# Fitting an antibody Fv to an MTH865-like protein

An arginine stands at the end of the last helix of the target, an MTH865-like family protein. Around it lies a mixed surface of aliphatic side chains, charged groups and exposed backbone, with both chain termini nearby.

Target sequence: MTVRDDIHGQIVAGLKGAKFPINTPEELLAAFPAGADTTCRSGDLAVTAGEAGKLLTAADFPFKDAKQVADTIVDRAGL

Starting Fv: VH: QVQLVQSGAEVRKPGASVKVSCKASGDDVKYTAISWVRQAPGQGLEWMGGIIMILGKANYAQAFQGRVTITANESTSTAYMELSSLRSEDTAIYYCARKKYKIPAFAYWGAGTLVTVSS VL: DIQMTQSPSTLSASIGDRVTITCRASEGIDNELAWYQQKPGKAPKLLIYKASTLQSGAPSRFSGSGSGTDFTLTISSLQPDDFATYYCQQVYSHPTTFGGGTKLEIK

Structure prediction before any mutation:
């Protein structure tokens, strides 16, 4: 289990009930259980959904599924 | 095109602190994590910690928790590693390193910064 | 933490030899292993990632194999440029850890 896989899995799980496609950053944050405050952890690393939004751009939308969101975030974080 | 440029060699007394810089340039630099890896003379490689540049979020190896602080200035694409309460055993070359986008290994390394701690 | 044990610590070989260096993880790491070459006074250089994927620019005489806990780096025909120290690294779990190194010397 890598830091990458740990964070990736938590993002996918956090978006389990989301309706796709997600077209805007606002829709994405609202899809997480605690909105922008939703936190993913691995070791001493903790990242909120709001912080992870800094890794995304308008051109990334729409997202078709939770895997695409998770892939984009962990790739952009350098994980 | 990717470069990691580190600050120059440092000499310190035991008990002091040292801060080493690593300026990153090239493609995708803001979307990457910078790691710090040290190597004592004649010894192997030891990961100390790293930072996700754009988020300013650091993480540390347990052995260095409490003595090392890793920070970044995103606007200058520069990571810093500060090691406190120096001991002679901390004499080492300190490297910064990063992954290439989607390659899960350190594809890019700085030239290293020698830190000498003399009693 | 995952311990990475390299063997041998020192290896003497001649130009043209087939050389094998081993790395063992204290627990399963799938294929999340990298190999580095380091020459004196230089930073490490990535050779292989994902246990067996050759990094761009690395010579094709280098190959990696293994999964789980046991990994090997092979040099099919040793060249003068290959005399260096080699490190494995697990990137499976935090903290990432390195093997102790294998110094490859000319016989």

All structures and binding outcomes here came from prediction, and none was measured. Residues are numbered sequentially along each chain, without an antibody numbering scheme.

At the start, VH Ile52, Ile54 and Leu55 of CDR-H2 covered a patch that included target Leu45, Val47, Leu55 and Ala77, while VH Lys57 formed a salt bridge with target Glu51. VH Tyr31 and Tyr101 lay against target Arg76, and VL His94 against target Val3. Each design was compared with the baseline, the best sequence up to that point.

## Design 1: VH A33V + L55T

With VH A33V + L55T, predicted affinity fell sharply, and the baseline stayed. VH Ala33, in CDR-H1, had grazed target Ala77 and Gly78, while VH Leu55 had rested on target Val47, Glu51 and Lys54. The variant could not be placed reliably. Valine may have crowded the target backbone, or the shorter, polar threonine may have covered too little surface.

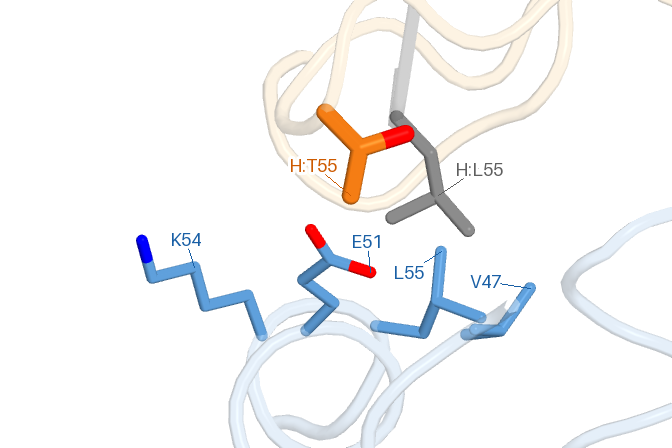
VH L55T beside target Val47, Glu51, Lys54 and Leu55, with the old side chain gray, the new one orange and target residues blue. Each close-up shows one of several predicted models, with close polar atoms joined by dashes; the text counts only contacts that most of the models share.

## Design 2: VL Y92F

The binder bearing VL Y92F performed like the baseline in the prediction and was not kept. This CDR-L3 position went from brushing target Met1 and Thr2 to hydrogen bonding with them, backbone to backbone. Such bonds need no particular side chain, and the tyrosine hydroxyl apparently contributed little.

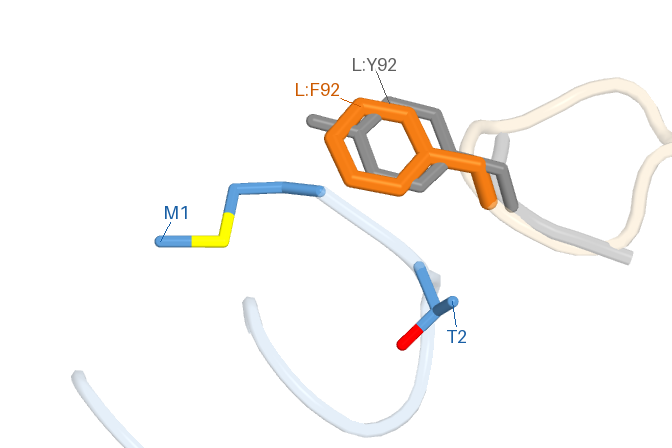
VL Y92F beside target Met1 and Thr2.

## Design 3: VH T32S + I54L and VL Y92W + H94L

For VH T32S + I54L and VL Y92W + H94L, computed binding was higher, and this became the baseline. VL Trp92 lay against target Met1 and made a backbone hydrogen bond with target Thr2. VL Leu94 kept the contact with target Val3, now pairing aliphatic side chains. Better nonpolar coverage of the N-terminus is a plausible explanation, although no substitution was isolated.

VH Ser32 kept threonine's light contact with target Arg76 to Gly78. VH Leu54 retained target Leu55 but lost target Lys54, and VH Leu55 lost its contact with target Glu51. VL Glu32 also came near the like charge of target Asp5.

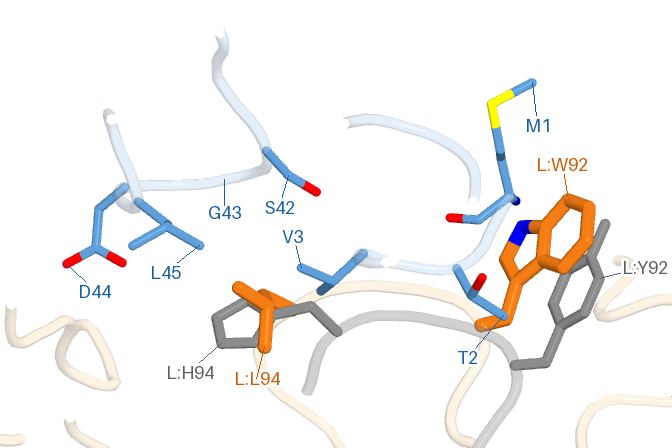
VL H94L + Y92W beside target Met1 to Val3 and Ser42 to Leu45.

## Design 4: VH I52F and VL L94I

Introduced into the baseline, VH I52F and VL L94I produced a large loss in predicted binding and were discarded. VH Ile52 had bridged target Leu45 and Ala77, and VL Leu94 had covered target Val3. No dependable complex emerged. Both positions stayed hydrophobic, so shape was the likely problem, whether the bulky ring or isoleucine's branch close to the backbone.

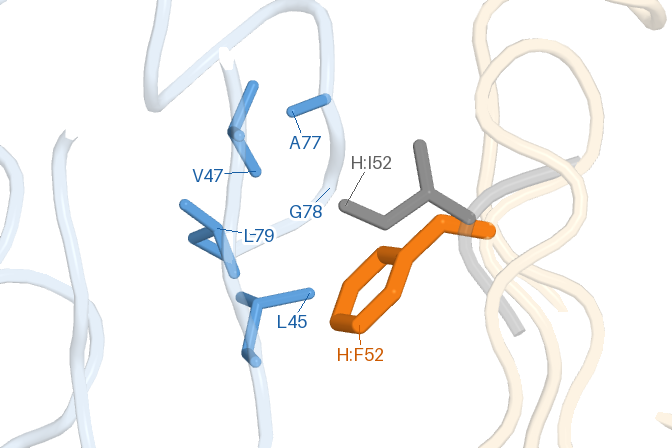
VH I52F beside target Leu45, Val47, Ala77, Gly78 and Leu79.

## Design 5: VH L55Y + K99T

According to the structural model, VH L55Y + K99T greatly decreased binding, so the baseline stood. VH Leu55 had rested on target Lys54 and Leu55, while VH Lys99 in CDR-H3 had just reached target Gly78 and Leu79. The new binding mode was uncertain. Both replacements of VH Leu55, smaller and larger, fared badly, suggesting a preference for leucine's shape, though each came with another substitution.

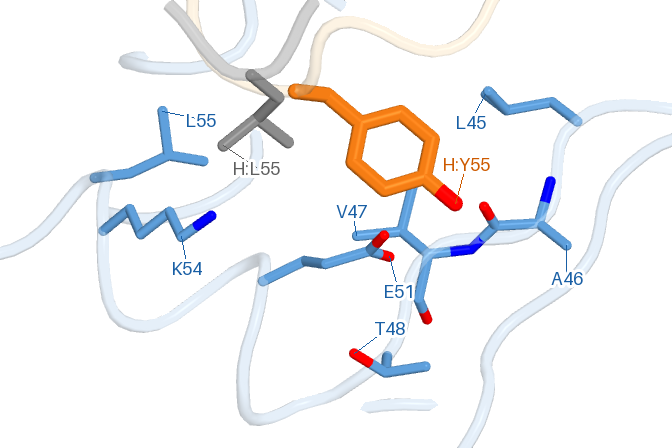
VH L55Y laid onto the earlier design's pose, beside target Leu45 to Thr48, Glu51, Lys54 and Leu55.

## Design 6: VH K102R

Variant VH K102R had a predicted affinity similar to the baseline's and was not adopted. The CDR-H3 lysine had made no lasting contact. Arginine formed a salt bridge with target Asp75 but also approached the positive charge of target Arg4, so attraction and repulsion may have roughly cancelled.

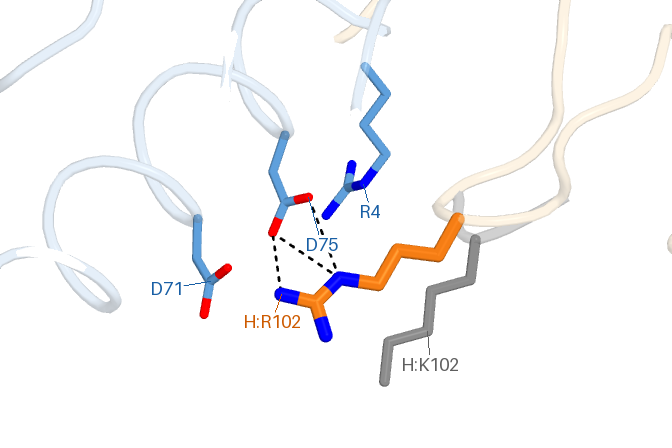
VH K102R beside target Arg4, Asp71 and Asp75.

## Design 7: VH A33L + L54E

With VH A33L + L54E, expected affinity decreased, and the pair was dropped. VH Ala33 had sat at the edge of target Ala77 and Gly78, and VH Leu54 against target Leu55. The model found no trustworthy arrangement for the variant. Leucine may have been too large for VH position 33, while glutamate, despite the nearby target Lys54, replaced a hydrophobic partner with a charge that is costly to bury.

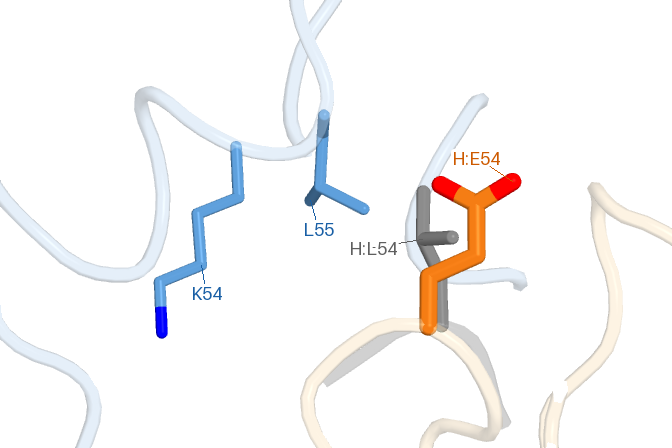
VH L54E beside target Lys54 and Leu55.

## Design 8: VH S32E + L54F and VL E32L + L94Y

The binder bearing VH S32E + L54F and VL E32L + L94Y was predicted to underperform the baseline badly and was set aside. VH Ser32 had skimmed target Arg76 to Gly78, and VL Glu32 had touched target Thr2 near Asp5. VH Leu54 and VL Leu94 had met target Leu55 and Val3, respectively. Without a reliable complex the cause remained open. The aromatic rings may have fitted poorly, outweighing any relief from removing the charge near target Asp5.

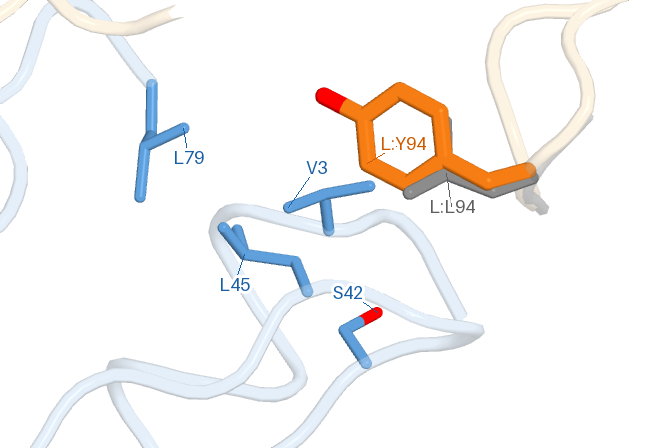
VL L94Y laid onto the earlier design's pose, beside target Val3, Ser42, Leu45 and Leu79.

## Design 9: VH K57Y and VL W92I

For VH K57Y and VL W92I, modelled binding was much lower, and neither was retained. VH Lys57 had both paired with target Glu51 and hydrogen bonded to the backbone of target Ala46. VL Trp92 had engaged target Met1 and Thr2. The variant's placement was unresolved, but tyrosine cannot form the salt bridge, and isoleucine offers methionine less surface than an indole. Either change could explain the loss.

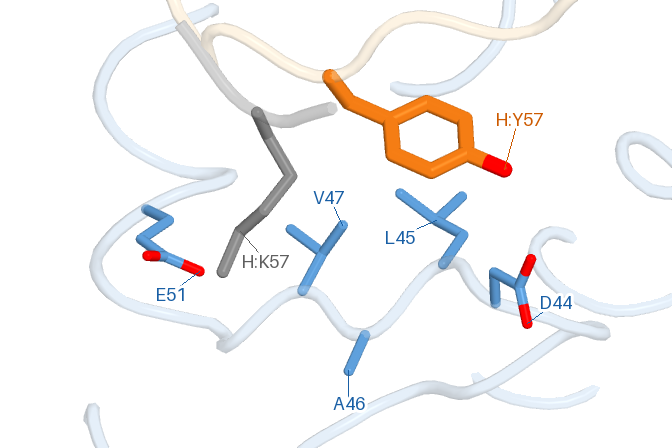
VH K57Y beside target Asp44 to Val47 and Glu51.

## Design 10: VH Y31F + L54F + Y101I and VL V91Y

Introduced into the baseline, VH Y31F + L54F + Y101I and VL V91Y caused a steep loss in predicted binding and went no further. VH Tyr31, Leu54 and Tyr101 had lain against target Arg76, Leu55 and Asp75, respectively, while VL Val91 had grazed target Thr2. No convincing complex formed in the model. VH L54F had now appeared in two large losses, making it a suspect, although the lost hydroxyls or the added bulk in VL could also have mattered.

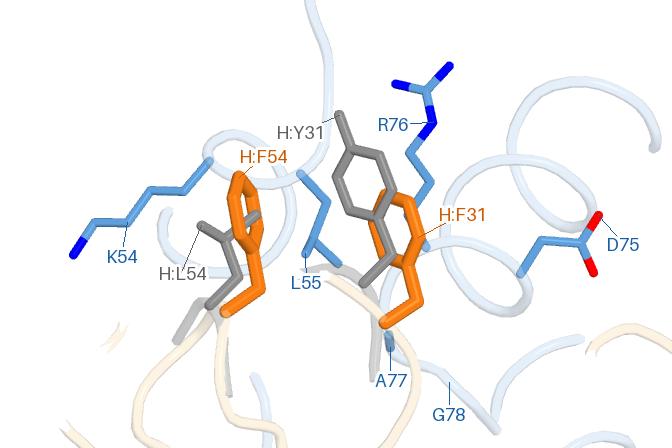
VH Y31F + L54F laid onto the earlier design's pose, beside target Lys54, Leu55 and Asp75 to Gly78.

## Design 11: VH S32D and VL V91N

According to the model, VH S32D and VL V91N decreased binding, leaving the baseline unchanged. VH Asp32 gave up serine's light contact with target Arg76 to Gly78, while VL Asn91 still brushed target Thr2. VL Glu32 no longer lay close to target Asp5, but this did not compensate. An acid may be unwelcome near the carbonyls at a helix end, though these small contact changes did not establish a cause.

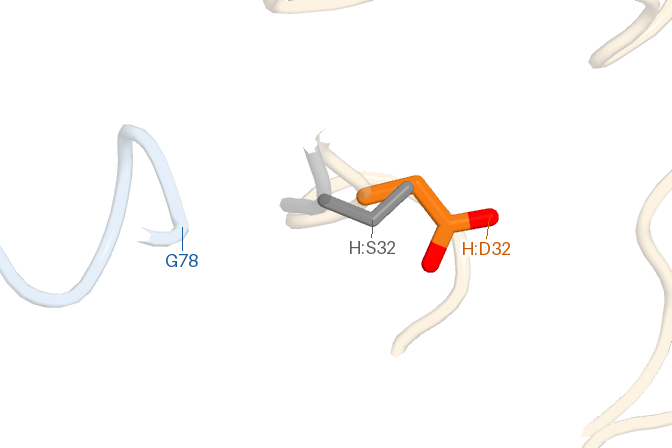
VH S32D beside target Gly78.

## Design 12: VH I52A

Variant VH I52A had far lower predicted affinity than the baseline and was rejected. Alanine removed most of the side chain that had spanned target Leu45 and Ala77, and the Fv could no longer be positioned with confidence. Because this substitution stood alone, it marked VH Ile52 as an anchor. Together with design 4, it suggested a hydrophobic space that must be filled but may not accept a ring.

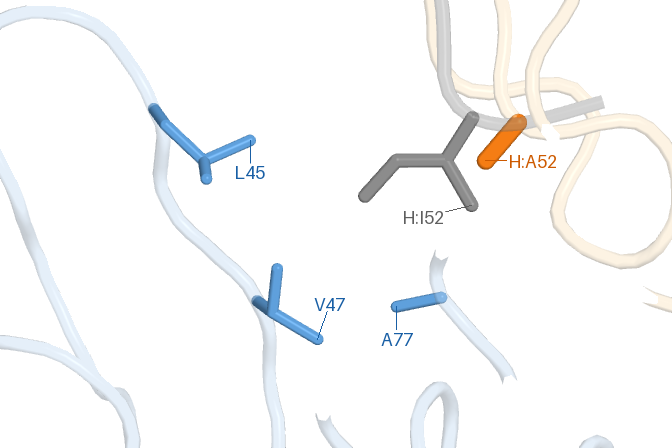
VH I52A beside target Leu45, Val47 and Ala77.

## Design 13: VH A33S

With VH A33S, predicted affinity increased, and the variant became the baseline. Where alanine had only skimmed target Ala77 and Gly78, serine hydrogen bonded to the backbone of Ala77. Carbonyls at the end of a helix lack their usual partners, and a small hydroxyl can supply one. This reading also fitted the losses involving valine and leucine here, which added bulk without a donor.

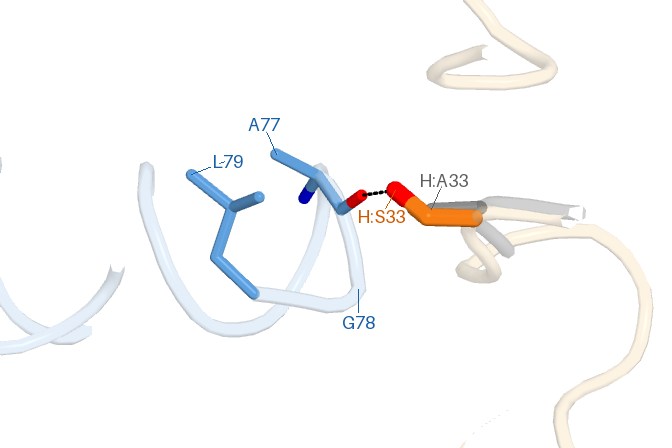
VH A33S beside target Ala77, Gly78 and Leu79.

## Design 14: VH N59I and VL L94I

The binder bearing VH N59I and VL L94I underperformed the baseline in the prediction and was not carried forward. VH Ile59 met target Asp44 and Leu45, as asparagine had, and VL Ile94 still met target Val3. The contacts therefore did not explain the loss. VL L94I had also featured in design 4, hinting that leucine fitted better, but it was never tested alone.

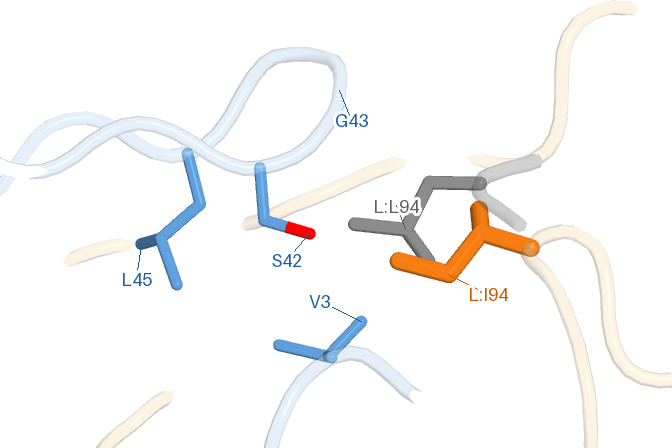
VL L94I beside target Val3, Ser42, Gly43 and Leu45.

## Design 15: VH K102R + I103D

For VH K102R + I103D, computed binding was higher, and the pair entered the baseline. VH Lys102 had by now been grazing target Arg4. Arginine lay against that residue despite their like charges and formed a salt bridge with target Asp75, while VH Tyr101 lost its hydrogen bond and close contact with Asp75. Neither isoleucine nor aspartate at VH position 103 held a lasting target contact.

VH K102R alone had been neutral, so the aspartate may have helped by balancing the loop's charge or altering its shape. The baseline had also gained VH Ser33 since then, which left the credit uncertain.

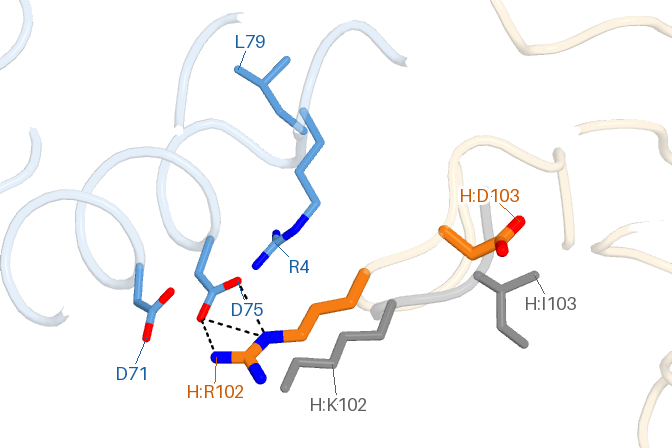
VH K102R + I103D beside target Arg4, Asp71, Asp75 and Leu79.

## Design 16: VH K100R + Y101P

Introduced into the baseline, VH K100R + Y101P produced a gain in predicted binding and was kept. VH position 100 made no persistent target contact with either side chain, and proline gave up tyrosine's remaining slight contact with target Asp75. The contacts did not account for the gain. Proline may have stiffened CDR-H3 in a shape that presented VH Arg102 well.

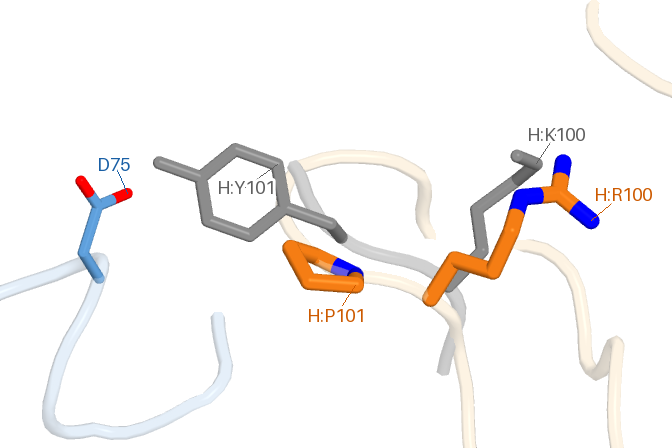
VH Y101P + K100R beside target Asp75.

## The resulting Fv

Design 16 was the best overall, with a confidently modelled interface and much better predicted binding than the start. It carried VH T32S + A33S + I54L + K100R + Y101P + K102R + I103D and VL Y92W + H94L.

Final Fv: VH: QVQLVQSGAEVRKPGASVKVSCKASGDDVKYSSISWVRQAPGQGLEWMGGIIMLLGKANYAQAFQGRVTITANESTSTAYMELSSLRSEDTAIYYCARKRPRDPAFAYWGAGTLVTVSS VL: DIQMTQSPSTLSASIGDRVTITCRASEGIDNELAWYQQKPGKAPKLLIYKASTLQSGAPSRFSGSGSGTDFTLTISSLQPDDFATYYCQQVWSLPTTFGGGTKLEIK

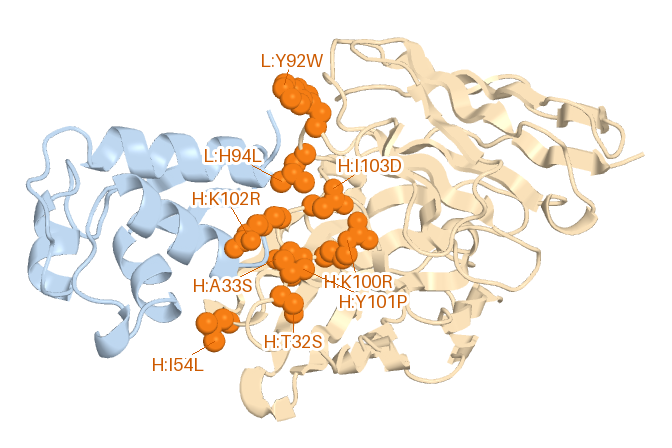
The final complex, with the target pale blue, the binder pale orange and side chains that differ from the start as orange spheres.

## What this target wants

The predictions favored an aliphatic center, with VH Ile52 across target Leu45 and Ala77, and VH Leu54 and Leu55 against target Leu55. Around it they favored a small donor, VH Ser33, for the backbone of target Ala77, and a cation, VH Lys57, for target Glu51 and the Ala46 backbone. The evidence was cleanest for VH positions 52 and 33, where single substitutions changed the outcome.

At the target's N-terminus, the preferred designs placed a broad aromatic, VL Trp92, on Met1 and an aliphatic, VL Leu94, on Val3. They retained VH Tyr31 on target Arg76, VH Asn59 on target Asp44 and Leu45, VH Lys99 on target Leu79, and VL Glu32 on target Thr2. VH Arg102 paired with target Asp75, but gains came only alongside other CDR-H3 changes.

The predictions argued most directly against shrinking VH Ile52. On the weaker evidence of combined substitutions, they also disfavored aromatic rings in place of the CDR-H2 aliphatics, larger hydrophobes at VH position 33, acids at VH positions 32 and 54, loss of VH Lys57, and isoleucine or tyrosine in place of VL Leu94.